# A nanobody against coagulation factor V from Scleractinia

The target was a protein from stony corals (Scleractinia) annotated as coagulation factor V, possibly a single domain of it.

Target sequence: MVCHRPSPILLIGLLCFVLTFGEEGDNGCFEALGIQSGEFDDGEIAASSMLKNFSSTDAWCPPKVDENQYLQVDLSRKTEITKLATQGEIGSKDRHVKTYALLYSDDGKKWKQYESHGKEKIFQANNDSFTVHHNLLDKPLVTRYIRVNPRTWENAICLRLELYGCDV

Starting nanobody (VHH, 119 residues): EVQLVESGGGLVQAGGSLRLSCAASGFTVSKSNMGWYRQAPGKQRVVVASILSNGNTGYANSVKGRFTISRDNAKNTVYLQMNSLKPEDTAVYYCARLRKFSLDRVDSWGQGTQVTVSS

In silico complex, binder last:
């Protein structure tokens, strides 16, 4: 008996087959990686600039507002990334990122642009500060470091971020 | 054991008001991100309001200006004040605790309370 790749639904049904059943959403590489830690000393999160009280606001809102800002995540090891979710700053100021680009690196020093069809991919993101927006990557990205680089925004750059993926 | 118990739903005429309560146990509301969701008949469950652990609040556009989410940390309770109710607000309303380290995944749901707005 070998139970490979069971889904939560199939496990409830006690289906112990060698067969792999493709179920949408639950059998893929789409686990939230947990980057909203709230810890200052995490070391997993870095930014081009940030306010002193970053963790207390739950949103990254750099004091500099231009196309050079980034929020960087160190996943600690090569990880397959399949989806991002973004949100603005919850509150009354309606501050959110409207589009962003991604950069990635295996060593934290040499950075590549995430591309689609041979061109830099610009992701459409949020239209308000409340609604969570999901972006599925055209091709999964296997990397250790990822940077989200806002390109357009409403009122200011403010971003809450979640990455989805799995270990490789 | 985490529990969320909603109360305050019912039948109300359009233009009226209701206040929903969500009594929480097994965790501290002020240290969690909490939300109110609703599910109209035949529709998906959608978020209408959120309150973050830092106290910031957010609202879906369909309820902004009419609904207010709040909490009483001493009572470990979350509220949704619903004013200027419309028939379109008819739904089952659910209190939710959002999953730690996620923007939009719910860790725990209440059982729901029916709100019916008659025209």
């Amino acid at each position: 008996m070998v139970c490979h790749r069971p889904s939560p639904i199939l496990l409830i049904g006690l289906l112990c087959f060698v067969l792999t059943f493709g179920e949408e959403g639950d059998n893929g590489c789409f686990e939230a990686l947990g980057i909203q830690s709230g810890e200052f000393d995490d070391g997993e999160i870095a930014a081009s600039s940030m306010l002193k009280n970053f963790s207390s606001t739950d949103a990254w809102c750099p004091p500099k507002v231009d196309e050079n800002q980034y929020l960087q995540v160190d996943l600690s090891r090569k990880t397959e990334i399949t989806k991002l979710a973004t949100q603005g700053e919850i509150g009354s100021k309606d501050r959110h990122v409207k589009t962003y680009a991604l950069l990635y690196s295996d060593d934290g020093k040499k950075w590549k642009q995430y591309e689609s069809h041979g061109k830099e991919k610009i992701f459409q993101a949020n239209n308000d500060s409340f609604t969570v927006h999901h972006n599925l990557l055209d091709k999964p990205l296997v990397t250790r470091y990822i940077r989200v680089n806002p390109r357009t925004w409403e009122n200011a750059i403010c971003l809450r971020l979640e990455l989805y993926g799995c270990d490789v | 054991e985490v529990q969320l118990v909603e109360s305050g739903g019912g039948l109300v005429q359009a233009g009226g008001s209701l206040r929903l309560s969500c009594a929480a146990s097994g965790f501290t509301v002020s240290k969690s991100n909490m939300g109110w969701y609703r599910q109209a008949p035949g529709k998906q469950r959608v978020v209408v309001a959120s309150i973050l652990s830092n106290g910031n609040t957010g609202y879906a556009n369909s309820v902004k200006g009419r609904f207010t989410i709040s909490r009483d940390n001493a009572k470990n309770t979350v509220y949704l004040q619903m004013n200027s109710l419309k028939p379109e607000d008819t739904a089952v309303y659910y209190c939710a605790r959002l999953r730690k380290f996620s923007l939009d995944r719910v860790d725990s749901w209440g059982q729901g309370t029916q709100v019916t707005v008659s025209s």

Numbering is sequential along each chain and follows no antibody scheme. The site on the target combined strand residues, including A85–Q87, H134, R160–E162 and Y164, with loops bearing Q36, S37 and the hydrophobic I90, F130 and V132. All structures and effects on binding were computed, not measured.

In the starting complex, binder V47 (framework) and S50 (CDR2) lay against target F130. CDR2 also met target I90 through L52 and N56, and target G91 through T57. CDR3 contributed F101, L103 and D104. Each variant was made from, and compared with, the best design so far, called the reference. All mutations were in the binder.

## L103D/R105G

Predicted affinity fell sharply with the CDR3 pair L103D/R105G. L103 had nestled among target Q36, A85, T86, V132 and R160–E162, whereas R105 only grazed target F30. The variant could not be placed reliably. The cost of burying a carboxylate in place of leucine was a plausible cause, although the two mutations were not separated.

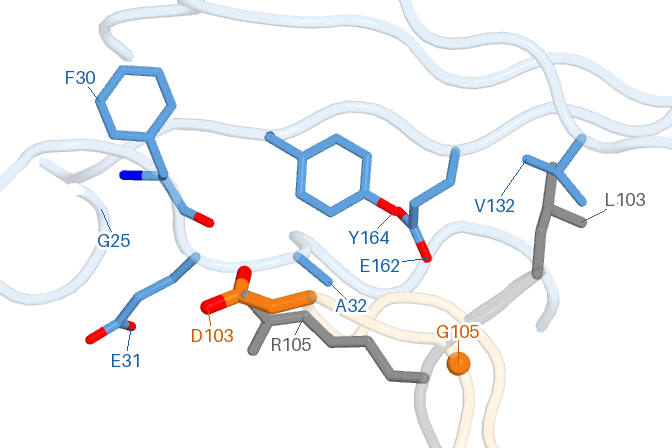
L103D/R105G laid onto the reference pose near target F30, V132 and E162, with old side chains gray, new ones orange and target residues blue. Here and below, any dashes link polar atoms that lie close in one sampled model; a bond that most other predictions lack is treated as absent in the text.

## Y59F/L103K

Y59F/L103K was far inferior by the score. Binder Y59, in CDR2, had only brushed target F130, and the mutation removed just its hydroxyl. Suspicion therefore rested on lysine, which brought a charge into the leucine's closely packed position. No dependable complex emerged to confirm this.

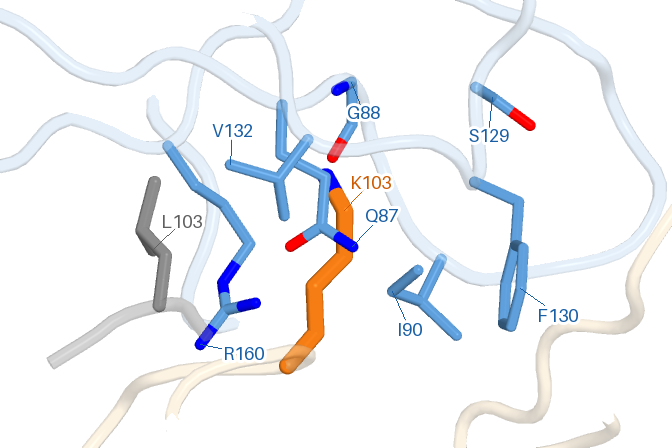
L103K overlaid on the reference pose, with target Q87, F130, V132 and R160.

## R99H

R99H raised predicted affinity and became the reference. Neither arginine nor histidine at this CDR3 position held a steady contact with the target, so the effect was presumably indirect. The hydrogen bond to target Y164 passed from binder D104 to S102, D104 gained packing against target H134, and L103 lost contact with target E162.

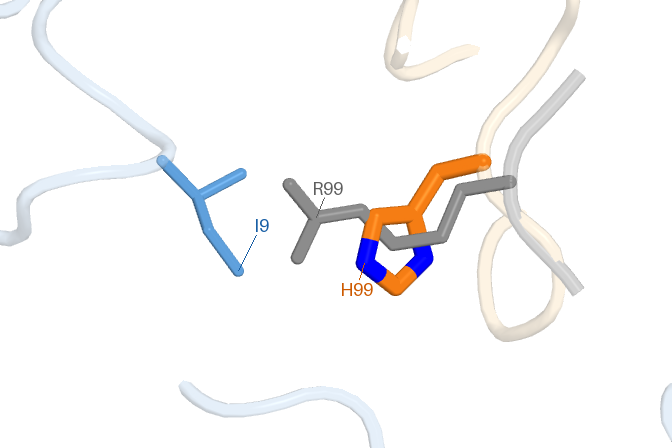
R99H, shown with target I9.

## N56G/D104E

With N56G/D104E, predicted affinity dropped steeply. Binder N56 had packed against target I90 and hydrogen-bonded to its backbone, while D104 had touched target V132 and bonded to H134. Glycine removed the first side chain and glutamate lengthened the second. The resulting pose was uncertain, and this variant alone could not apportion the loss.

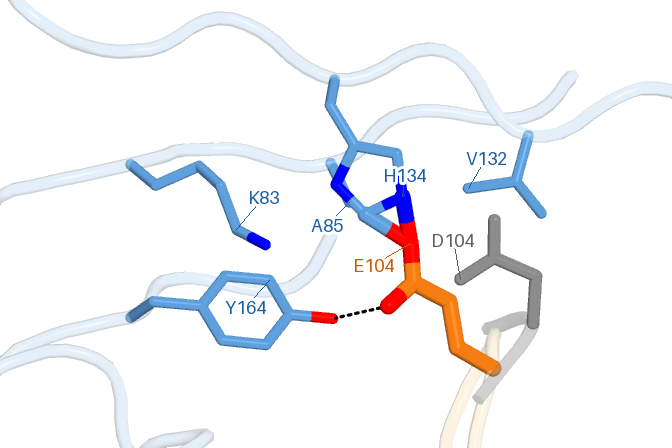
D104E beside target V132, H134 and Y164.

## S102N/R105I

The score placed S102N/R105I far below the reference. Binder S102 had hydrogen-bonded to target Y164, whereas R105 had no lasting partner. The larger amide may have fitted poorly in place of the hydroxyl, but there was no trustworthy pose in which to check.

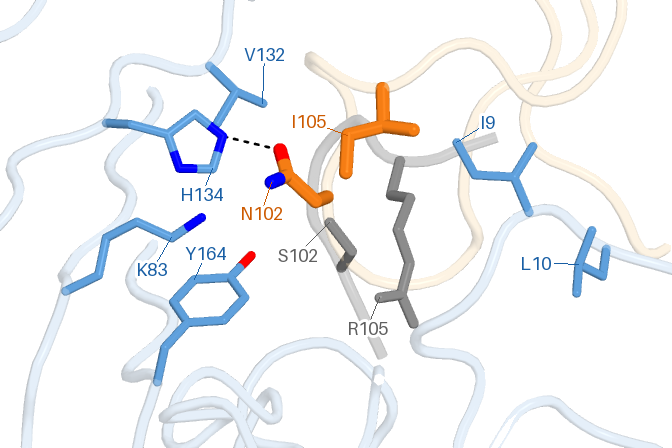
S102N/R105I with target I9, L10, H134 and Y164.

## L52N

L52N caused a large fall in predicted affinity. The CDR2 leucine had rested on target T57 and I90. Asparagine made only glancing contact with target I90 and R160, and binder N56 lost its hydrogen bond to the I90 backbone. The nonpolar side chain thus appeared both to cover a hydrophobic patch and to position a neighbouring polar interaction.

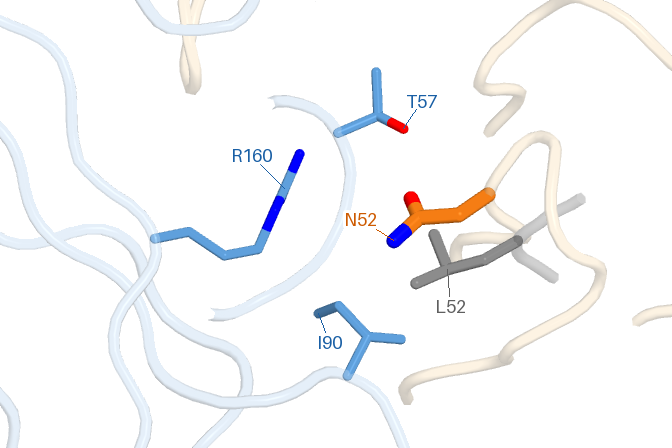
L52N among target T57, I90 and R160.

## R105P

R105P proved markedly inferior by the score. Arginine had made no steady target contact, so lost contacts did not explain the result or the absence of a reliable pose. Proline restricts the backbone and lacks an amide hydrogen, and it may have distorted CDR3 just beyond L103 and D104.

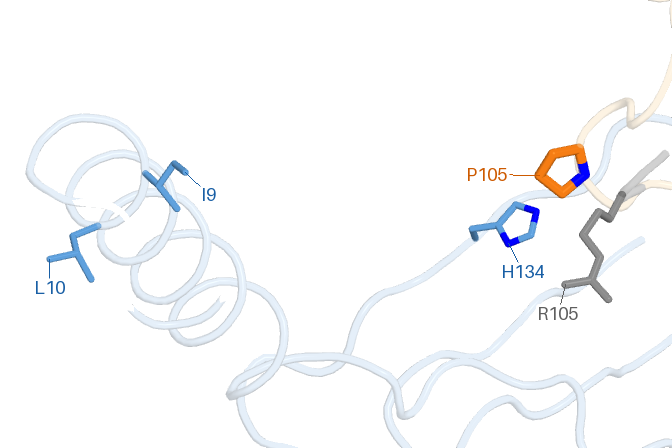
R105P with target I9, L10 and H134.

## G58Y/R105I

Predicted affinity fell heavily for G58Y/R105I. Binder G58, in CDR2, had lain just within reach of target I90 and F130, where an aromatic ring might have crowded the interface. The variant had no well-defined pose, and a contribution from R105I could not be excluded.

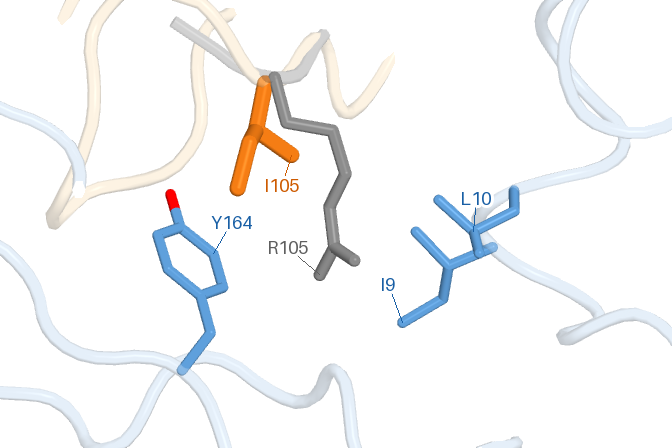
R105I superimposed on the reference pose, near target I9, L10 and Y164.

## D104T

D104T was much inferior to the reference by the score. Aspartate had packed against target V132 and H134 and hydrogen-bonded to the histidine, while the threonine variant could not be positioned with confidence. A neutral, β-branched side chain probably could not reproduce the reach and geometry of the carboxylate.

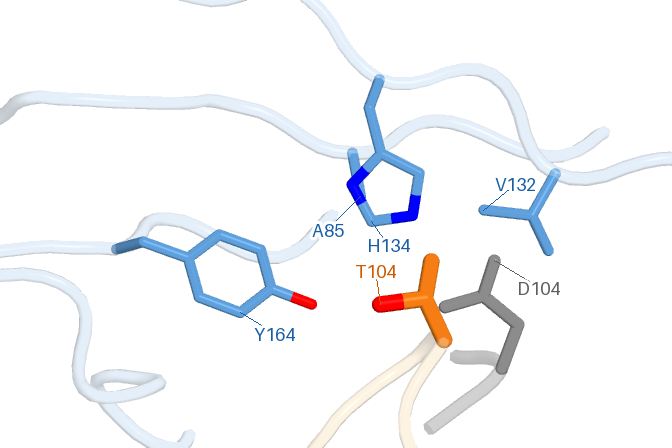
D104T laid onto the reference pose beside target V132, H134 and Y164.

## D104E

D104E alone left predicted affinity essentially unchanged and was not adopted. Glutamate kept the contacts with target V132 and H134 and added a hydrogen bond to Y164. As the pose shifted, binder N61 bonded to target D128, and L103 exchanged target Q36 for E162. Binder S102 lost target Y164, however, and F101 lost target E39, so gains and losses apparently balanced. This implicated N56G, alone or in combination, in the earlier fall with N56G/D104E.

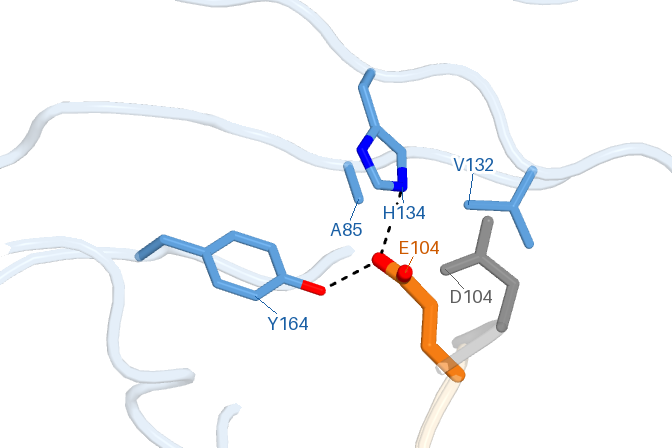
D104E with target A85, V132, H134 and Y164.

## R105I

By the score, R105I was about level with the reference, which was retained. Isoleucine merely skimmed target Y164, replacing an arginine with no steady contact. This tolerance pointed to S102N and G58Y as the likelier liabilities in their respective pairs.

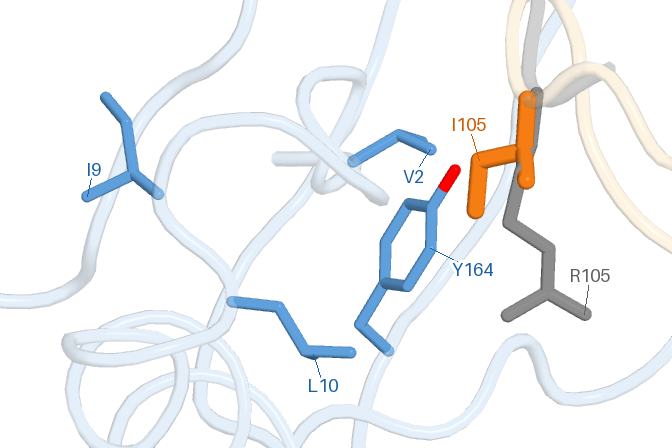
R105I with target V2, I9, L10 and Y164.

## F101G

Predicted affinity rose with F101G, which joined R99H in the reference. The phenyl ring had lain against target G34, S37 and E39, whereas glycine only lightly touched G34, Q36, S37 and E162. Reduced contact did not itself explain the gain. The ring may have suited this polar surface poorly, or glycine may have allowed CDR3 to relax.

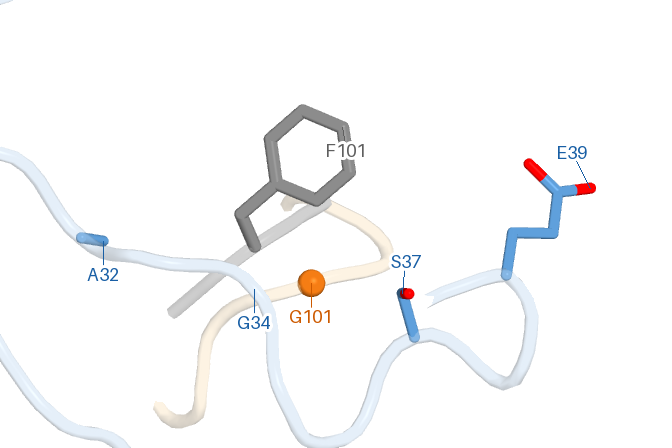
F101G near target G34, S37 and E39.

## D104M

D104M lowered predicted affinity. Methionine kept contact with target V132 and spread onto A85, T86, L161 and E162, but gave up the hydrogen bond to H134. Elsewhere, binder H99 gained a hydrogen bond to target E39, and K100 left target S37. Broader packing seemingly did not compensate for losing the carboxylate's polar interaction.

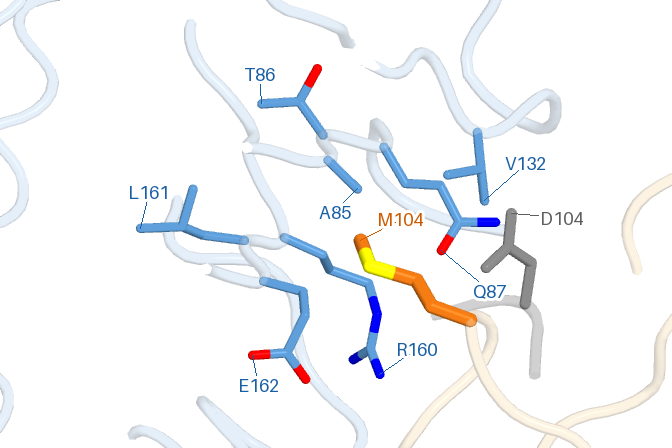
D104M among target A85, T86, V132, L161 and E162.

## L98Q/D104E

L98Q/D104E was superior by the score, and both mutations were carried forward. Binder residue 98 had no steady target contact before or after, and glutamate preserved the packing on target V132 and the hydrogen bond to H134.

The pose shifted, adding hydrogen bonds from binder N61 to target D128 and from H99 to target E39, and a backbone hydrogen bond between S102 and target R160. Packing of binder N56 on target I90 and of K100 on target S37 was lost. D104E had been neutral in an earlier reference and L98Q was never tested alone, so the gain could be credited only to the pair.

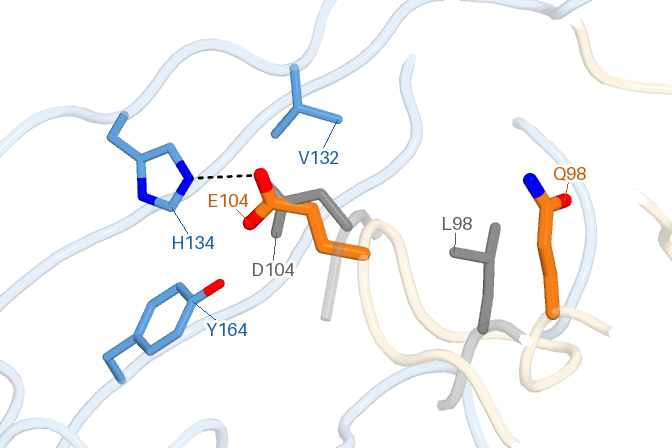
L98Q/D104E with target V132, H134 and Y164.

## L103H

A steep fall in predicted affinity followed L103H. Leucine had contacted target A85–Q87, V132 and R160–E162. Histidine instead lay against target F130 and hydrogen-bonded to its backbone and to Q87. The backbone bond with target R160 moved from binder S102 to G101, and H99 lost its bond to target E39. As the aspartate and lysine variants had suggested, polar groups seemed a poor substitute for aliphatic packing here.

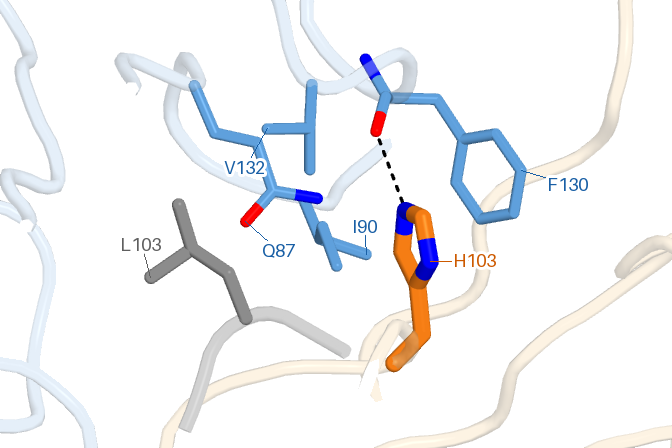
L103H, with the old binder laid onto the new pose, beside target Q87, F130 and V132.

## S50W

S50W scored as greatly inferior, and the reference stood. Tryptophan retained the serine's contact with target F130 and also reached I90. However, binder N61 lost its hydrogen bond to target D128, L103 its packing on target Q87, and R105 a salt bridge that it made with target E39 in the reference. The bulky indole may have displaced the binder enough to disturb these contacts.

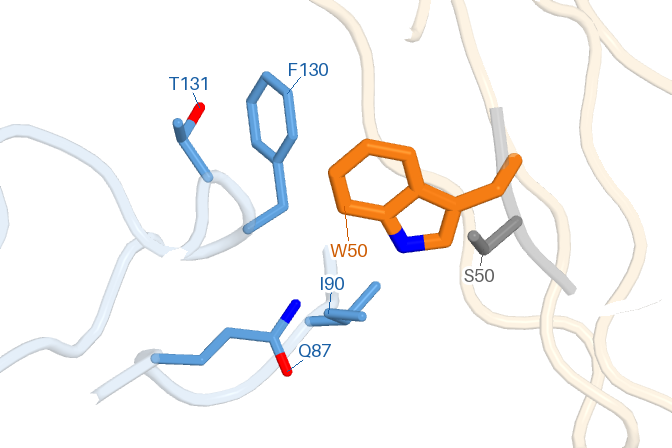
S50W with target Q87, I90, F130 and T131.

## The final design

The best design was L98Q/R99H/F101G/D104E. Its predicted affinity was far above that of the start, and its interface was modelled with confidence.

Final sequence: EVQLVESGGGLVQAGGSLRLSCAASGFTVSKSNMGWYRQAPGKQRVVVASILSNGNTGYANSVKGRFTISRDNAKNTVYLQMNSLKPEDTAVYYCARQHKGSLERVDSWGQGTQVTVSS

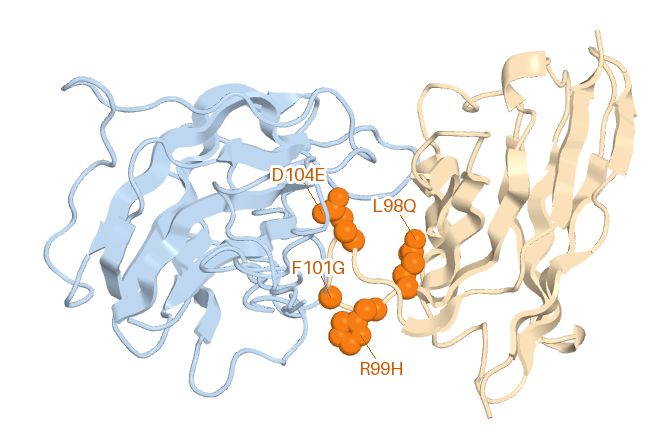
The whole final complex, with the target pale blue, the binder pale orange and side chains that differ from the start as orange spheres.

## What the target asked of a binder

The predictions favored two hydrophobic anchors: binder L103 against target A85–Q87, V132 and R160–E162, and binder L52 on target I90. Near the second, binder N56 and T57 hydrogen-bonded to the target backbone at I90 and G91, while the compact V47, S50 and A60 accommodated target F130.

In CDR3, the predictions preferred a carboxylate at 104 that could bond to target H134, along with histidine at 99 and glycine at 101. Glutamine at 98 was supported only together with E104. Binder S102 bonded to target R160, H99 and R105 engaged target E39, and framework N61 reached target D128.

The predictions disfavored polar replacements for either leucine, threonine or methionine at 104, tryptophan at 50 and proline at 105. Evidence against charges at 103, and against N56G, G58Y and S102N, came only from paired mutations. Added bulk and new local contacts did not raise predicted affinity when they came at the expense of established interactions.